User: The target is the ENTH domain of mouse Tepsin, an AP-4 complex accessory subunit.

Target sequence: RDRLSFLHRLPILLKGTSDDSIPCPGYLFEEIAKISHESLGSSQCLLEYLLNRLDSSSGHVKLKVLKILLYLCGHGSSSFLLILRRNSALIQEATAFSGPPDPLHGNSLYQKVRAAAQDLGSTLFSDAVPQPPS

Starting antibody Fv, numbered sequentially along each chain: VH: QVQLVQSGAEVKKPGSSVKVSCKASGGTFTDYDLSWVRQAPGQGLEYLGWINPYDDIAKYNEKFKGRVTITADKSTSTAYMELSSLRSEDTAVYYCARDDEDGIPGASLEYWGQGTMVTVSS VL: DVVMTQSPLSLPVTLGQPASISCRSSQSVSLSPRISLLYWFQQRPGQSPRRLIYKASNRDSGVPDRFSGSGSGTDFTLKISRVEAEDVGVYYCMQAYRSPPTFGQGTKLEIK

The two are predicted to dock like this:
Amino acid sequence: RDRLSFLHRLPILLKGTSDDSIPCPGYLFEEIAKISHESLGSSQCLLEYLLNRLDSSSGHVKLKVLKILLYLCGHGSSSFLLILRRNSALIQEATAFSGPPDPLHGNSLYQKVRAAAQDLGSTLFSDAVPQPPS
Amino acid sequence: QVQLVQSGAEVKKPGSSVKVSCKASGGTFTDYDLSWVRQAPGQGLEYLGWINPYDDIAKYNEKFKGRVTITADKSTSTAYMELSSLRSEDTAVYYCARDDEDGIPGASLEYWGQGTMVTVSS
Amino acid sequence: DVVMTQSPLSLPVTLGQPASISCRSSQSVSLSPRISLLYWFQQRPGQSPRRLIYKASNRDSGVPDRFSGSGSGTDFTLKISRVEAEDVGVYYCMQAYRSPPTFGQGTKLEIK
Repeated sequence: RDRLSFLHRLPILLKGTSDDSIPCPGYLFEEIAKISHESLGSSQCLLEYLLNRLDSSSGHVKLKVLKILLYLCGHGSSSFLLILRRNSALIQEATAFSGPPDPLHGNSLYQKVRAAAQDLGSTLFSDAVPQPPS
Repeated sequence: QVQLVQSGAEVKKPGSSVKVSCKASGGTFTDYDLSWVRQAPGQGLEYLGWINPYDDIAKYNEKFKGRVTITADKSTSTAYMELSSLRSEDTAVYYCARDDEDGIPGASLEYWGQGTMVTVSS
Repeated sequence: DVVMTQSPLSLPVTLGQPASISCRSSQSVSLSPRISLLYWFQQRPGQSPRRLIYKASNRDSGVPDRFSGSGSGTDFTLKISRVEAEDVGVYYCMQAYRSPPTFGQGTKLEIK
């Protein structure tokens, strides 16, 4: 089972979805995409992890996950994209992400999360961008 | 303000190596990816590779893999690019460039150093 | 590698007139309908490149609003609505969708 192999990748996934404003390093996007190409099982584990992180109350974590998912639409495996399309409820919830204004930045982070979720939704349910073969 | 200040011009002989530095100020050095790009005289831009300075993880354009080494020194907020086995076609201005804060993957190259001329002559 | 093709390569323009630069990629460089990893840079004579436009259509801070970017997929355009003397230089497009990032050949803008 690919779960044991996937567990060795958790450190890079935790780093790429950290609860701060520091961008996910570029090499991590590439490494995360490689996980989706290893097997169907690896794609399932990766999606389960990313969706669990997306369910976080943190706007920073949500935003990083949404950017990773958007990257995977173009660079991940067709198996990953198929599974992602079937599991879109948390993405739809993120289009309405809101909360009390941040004292320093108001609603800026909420707006970024909603915009990223909208972009991802448009990509998943539109034919404007070519999809990888399944 | 983010500033990238590079080391001075170099004149090198074929077969030798050059190491160009890029010192960052006005921002958090380790938070953002930093890239190296070159431009031969009168020609266009060519991407060499990049580094995440926090993790010290570098990636390279395959065209230059084996000859280019990109490193970072967190304590001085300085990145380095070393090119070995120099040839006359390596004569170029070498730039460092830092990505923006957006966090969309791929090199975005918002801030550029002033460039370092490297001349390789016999 | 993704091949980026600019046209024209040389662009003489009368001051105050519009200019348009085309950039085509050998494959799509769009992540989504609204996000293309396509960037425009200006290099004035003797200077470092300066980013003008990020993600195809977004002007960087301090870039005059006479510059605009548009396009998606494989076809992109940089427009200057009214060319000023300070706009002289070489303009490059770059894609960052596929590693390695690649640049167009450049378009040299000159005043007639």

Model: Nothing here rests on measured binding; every structure and effect is predicted.

User: What does heavy D33->N + heavy K59->H + heavy D102->Q do?

Model: Predicted affinity is far lower, so the start remains the parent sequence. There, heavy D33 hydrogen-bonds to target G26's backbone, heavy K59 pairs with target E31, and heavy D102's backbone bonds to target K67. The variant cannot be placed reliably, leaving its contacts unknown.

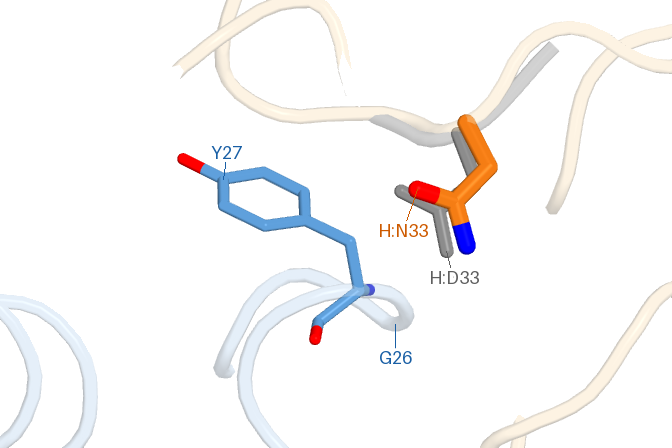
Heavy D33->N near target G26 and Y27, with the old binder overlaid on the new pose (old side chain gray, new orange, target blue). Dashes in these pictures mark polar contacts in a single prediction; a bond that most other predictions lack is treated as absent in the text.

User: What about heavy P105->G + light S30->L + light R98->Q?

Model: This variant is predicted to bind more tightly and becomes the parent sequence. Heavy P105 rests against target F29 and Y71; glycine only grazes them, perhaps making room for heavy I104, which now reaches Y71. Neither new light residue makes a steady contact, and no change is isolated.

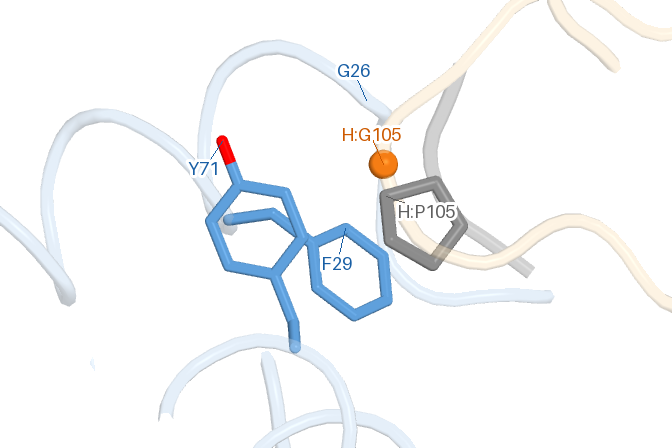
Heavy P105->G beside target G26, F29 and Y71.

User: And heavy D31->Y + light L31->H + light S32->N?

Model: The set is computed to be strongly unfavorable. The new residues hydrogen-bond to target S21, the L70 backbone and T123, respectively, but the antibody shifts. Heavy Y32 leaves target P23 and heavy I104 leaves target K67, losses that may outweigh the added bonds.

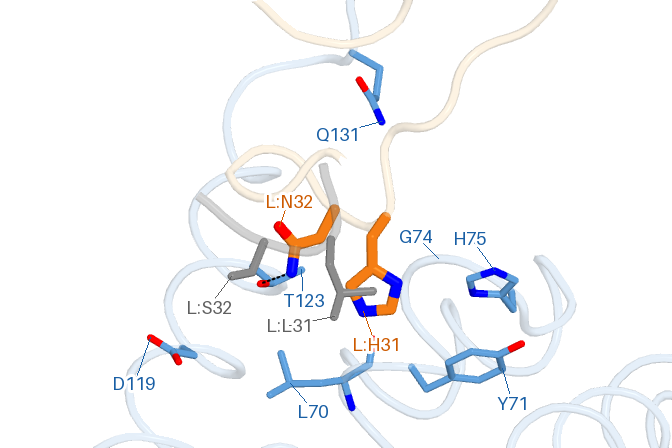
Light L31->H + light S32->N near target L70, Y71, G74 and T123.

User: How does heavy E101->W + light S32->H + light P33->I fare?

Model: It is predicted to diminish binding sharply. Tryptophan spreads over target P23, L63, K67 and K112, and both new light residues bond to target T123. However, salt bridges vanish between heavy E101 and target K112, and between light R34 and target D119. Bulk may be a poor substitute for charge pairing.

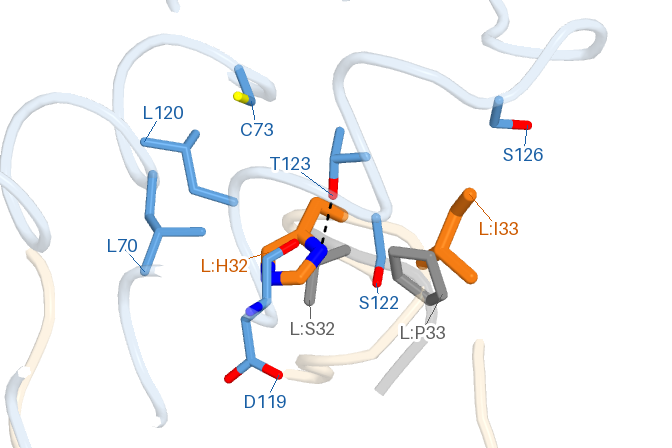
Light S32->H + light P33->I near target L70, D119 and T123.

User: What happens with heavy I57->T + heavy D100->E + light Y97->F?

Model: Predicted affinity is much lower. Light F97 lacks the hydroxyl that bonds to target G74's backbone, while heavy 100 stays out of steady contact. Heavy T57 still meets target Y27 but offers its ring a more polar surface, and heavy N52 loses that ring. The cause is not isolated.

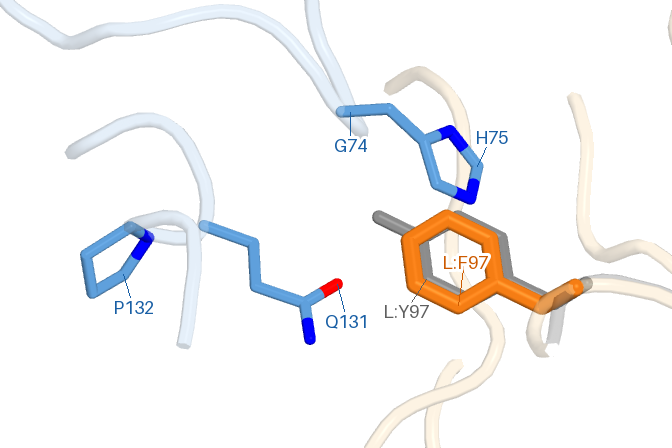
Light Y97->F beside target G74 and H75.

User: And the trial with heavy D31->V + heavy E101->D + light I35->K?

Model: Predicted affinity is probably lower. Heavy V31 adds contact with target P23, but the shorter heavy D101 loses the salt bridge to target K112. Light K35 pairs with target D119 while light R34 loses that pairing, so the lysine seems merely to replace an existing partner.

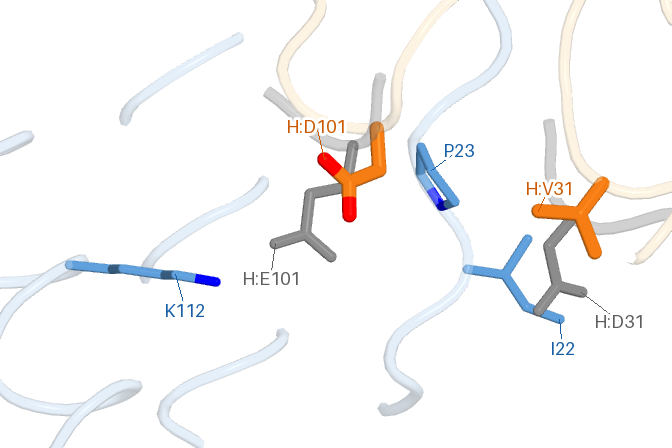
Heavy D31->V + heavy E101->D near target I22, P23 and K112.

User: What of heavy D31->L + heavy W50->M + light S32->N?

Model: Predicted binding is about the same, and the parent sequence stays. Methionine gives up tryptophan's contacts with target G26 and Y27. Possibly in compensation, heavy L31 adds target P23, and light N32 hydrogen-bonds to target S122, T123 and the D119 backbone.

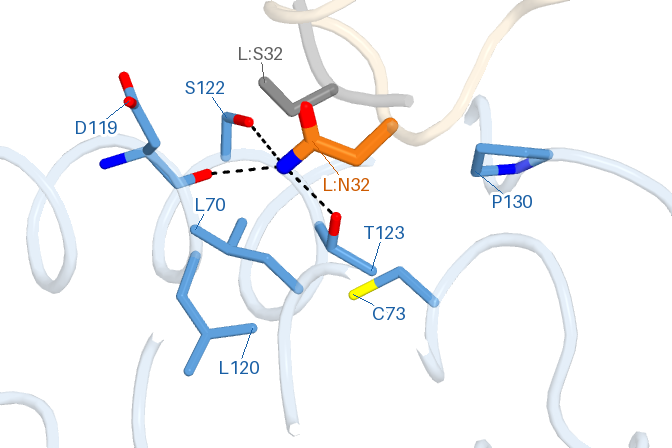
Light S32->N among target C73, D119, S122 and T123.

User: How about heavy N52->Y + heavy I57->V + light S32->G?

Model: These are computed to be roughly neutral and are not kept. Heavy Y52 still lies against target P25 and Y27, and heavy V57 against Y27, which may explain the tolerance. Light G32 nearly loses target T123, and heavy W50 trades target G26 and Y27 for E30.

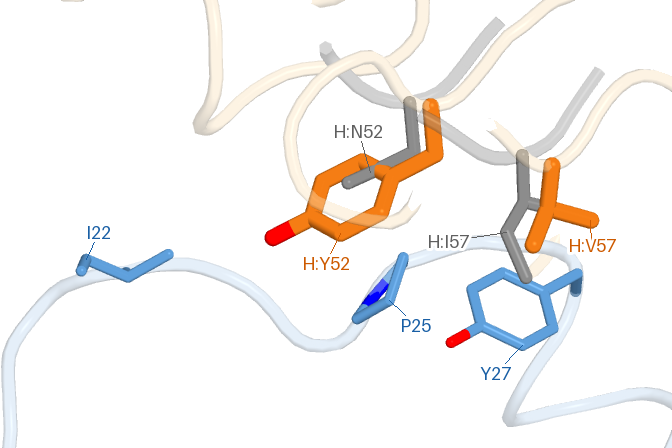
Heavy N52->Y + heavy I57->V beside target P25 and Y27.

User: And heavy G103->S + light L30->S + light I35->F?

Model: Predicted affinity hardly moves, so the parent sequence stands. Neither serine touches the target steadily. Light 35 switches from target D119 to L70, a natural partner for phenylalanine, but light L31 loses L70, suggesting an even exchange.

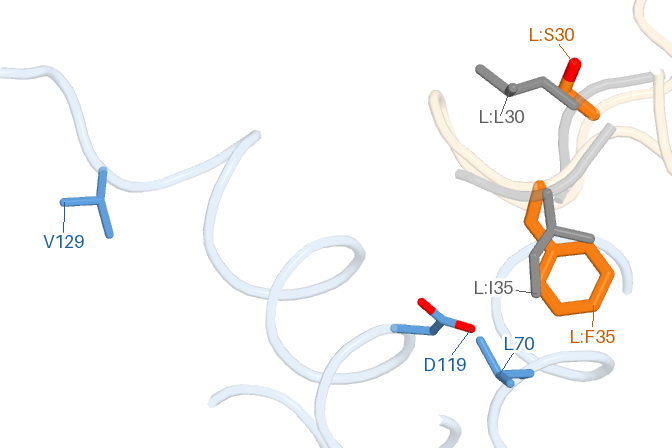
Light I35->F + light L30->S with target L70, D119 and V129.

User: What does heavy K59->N + light R34->H + light Y97->L do?

Model: The variant is predicted to bind far more weakly. Histidine, shorter than arginine and mostly neutral, loses the salt bridge to target D119 and the packing against Q118. Light L97 keeps target H75 but releases G74. A new hydrogen bond from heavy N59 to target E30 apparently cannot compensate.

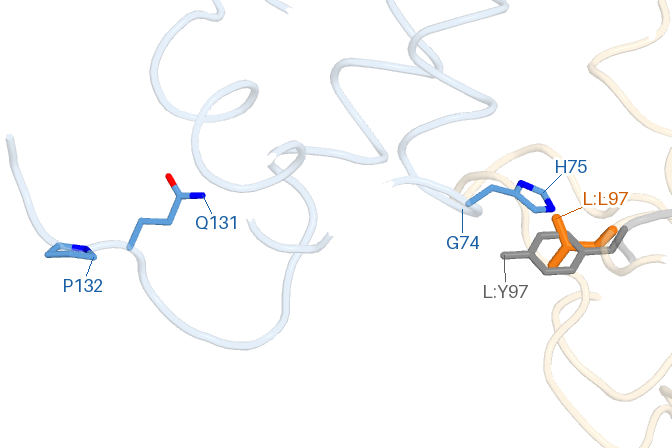
Light Y97->L beside target G74 and H75.

User: What about heavy Y54->F + heavy D55->Y + heavy G105->H?

Model: Together they are computed to be highly unfavorable. Heavy D55 pairs with target K15 and hydrogen-bonds to Y27, so removing its charge may hurt, and histidine may crowd target F29 and Y71. Both ideas are tentative, since the modelled complex is too uncertain to read.

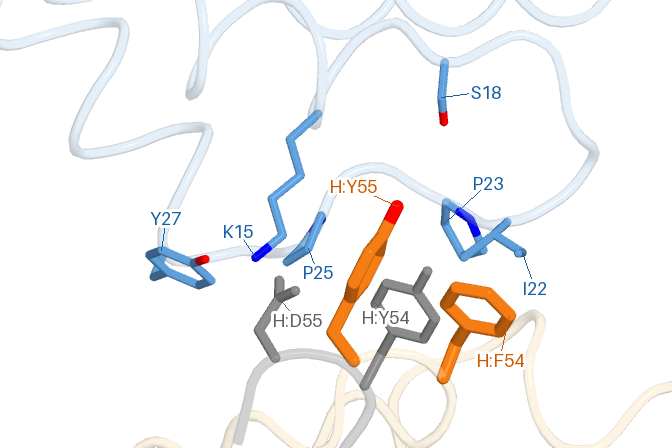
Heavy D55->Y + heavy Y54->F near target K15 and Y27.

User: And heavy N52->Y + light Y97->F + light S99->T?

Model: Predicted affinity is slightly higher, making this the parent sequence. Heavy Y52 keeps target P25 and Y27, where ring packing may help. Light F97 retains target G74 and H75 without the hydroxyl bond, which thus appears dispensable. Light T99 brushes target E30, and heavy I104 gains target L70.

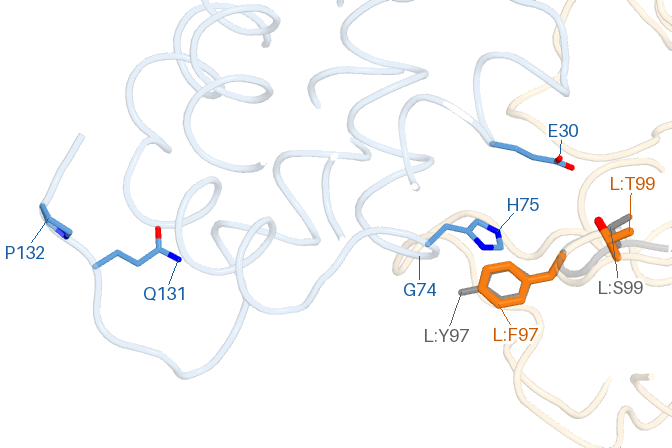
Light Y97->F + light S99->T near target E30, G74 and H75.

User: How does heavy Y52->N + heavy I57->T + light S36->N fare?

Model: It is predicted to diminish binding. Heavy N52 keeps the same partners, heavy T57 adds a hydrogen bond to target Y27, and light 36 still lacks steady contact. Heavy I104 loses target L70. Both trials containing heavy T57 fare worse, hinting that target Y27 prefers a nonpolar neighbor there.

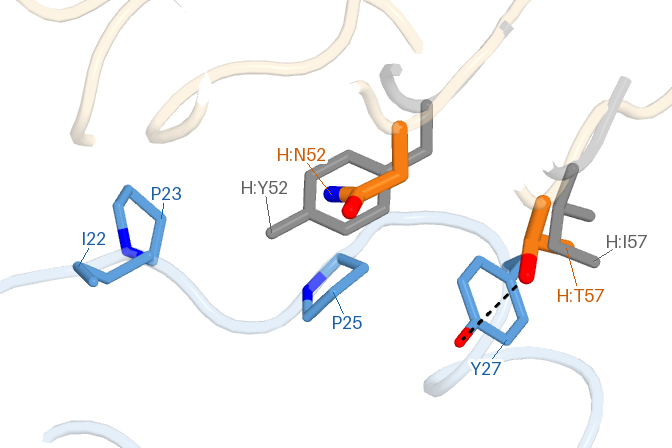
Heavy Y52->N + heavy I57->T beside target P25 and Y27.

User: What happens with heavy D31->I + heavy I104->M + light F97->Y?

Model: Predicted affinity is lower. Heavy I31 keeps target I22, and light Y97 restores the bond to target G74. Heavy M104 holds target K67 but loses L70 and Y71, suggesting that branched isoleucine fits this helix better. Heavy D102 also loses a salt bridge to target K112.

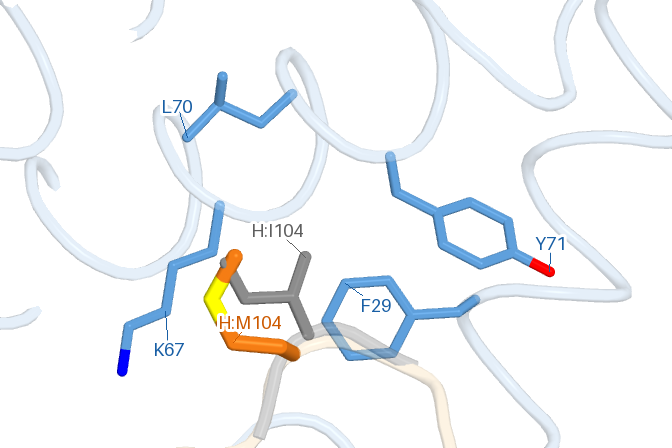
Heavy I104->M near target K67, L70 and Y71.

User: And heavy I57->V + light P33->A + light I35->T?

Model: These changes are predicted to boost binding slightly and are kept. Heavy V57 maintains packing with target Y27. Light A33, which unlike proline has a backbone NH, adds backbone hydrogen bonds to target D119 and T123. Light T35 replaces nonpolar contact with a hydrogen bond to target D119, plausibly suiting that acid better.

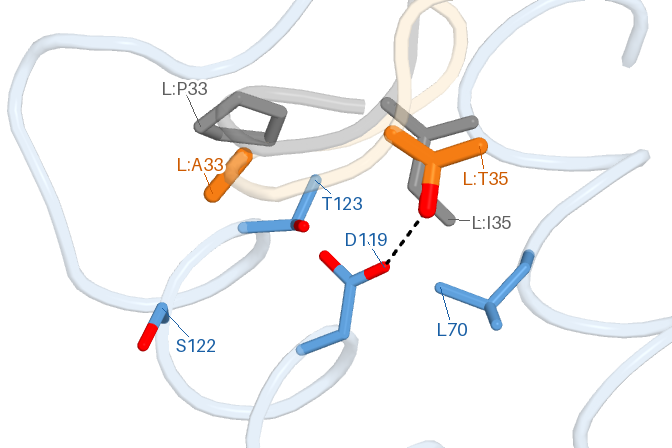
Light P33->A + light I35->T beside target D119, S122 and T123.

User: Which design ranks highest overall?

Model: That last variant, with predicted affinity far higher than the start's. It carries heavy N52->Y + I57->V + P105->G and light S30->L + P33->A + I35->T + Y97->F + R98->Q + S99->T.

Its sequence: VH: QVQLVQSGAEVKKPGSSVKVSCKASGGTFTDYDLSWVRQAPGQGLEYLGWIYPYDDVAKYNEKFKGRVTITADKSTSTAYMELSSLRSEDTAVYYCARDDEDGIGGASLEYWGQGTMVTVSS VL: DVVMTQSPLSLPVTLGQPASISCRSSQSVLLSARTSLLYWFQQRPGQSPRRLIYKASNRDSGVPDRFSGSGSGTDFTLKISRVEAEDVGVYYCMQAFQTPPTFGQGTKLEIK

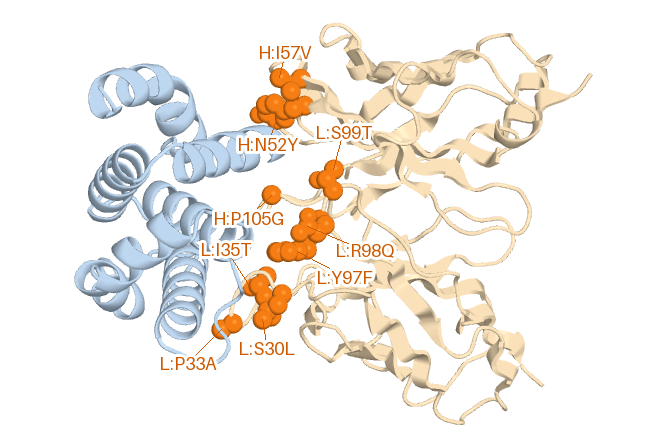
The final complex, with the target pale blue, the binder pale orange and side chains differing from the start as orange spheres.

User: What does this target want from a binder?

Model: Because changes come in groups, individual preferences are inferences. Around target P25 and Y27, the predictions favor tyrosine at heavy 52 and valine or isoleucine at heavy 57. Along target K67, L70 and Y71, they favor branched heavy I104 beside tiny heavy G105, with nonpolar light L31. Complementary charges complete the fit: heavy D55, K59 and D102 meet target K15, E30 and K112, respectively.

Near target D119 and T123, they favor small light S32, A33 and T35 for hydrogen bonding, alongside light R34. Target G74 and H75 suit an aromatic ring at light 97.

The predictions disfavor combinations that remove the acid at heavy 33, 55 or 101, put threonine at heavy 57, or load light 32 and 33 with bulk. Extra hydrogen bonds seem to offer little when existing packing or salt bridges are sacrificed for them.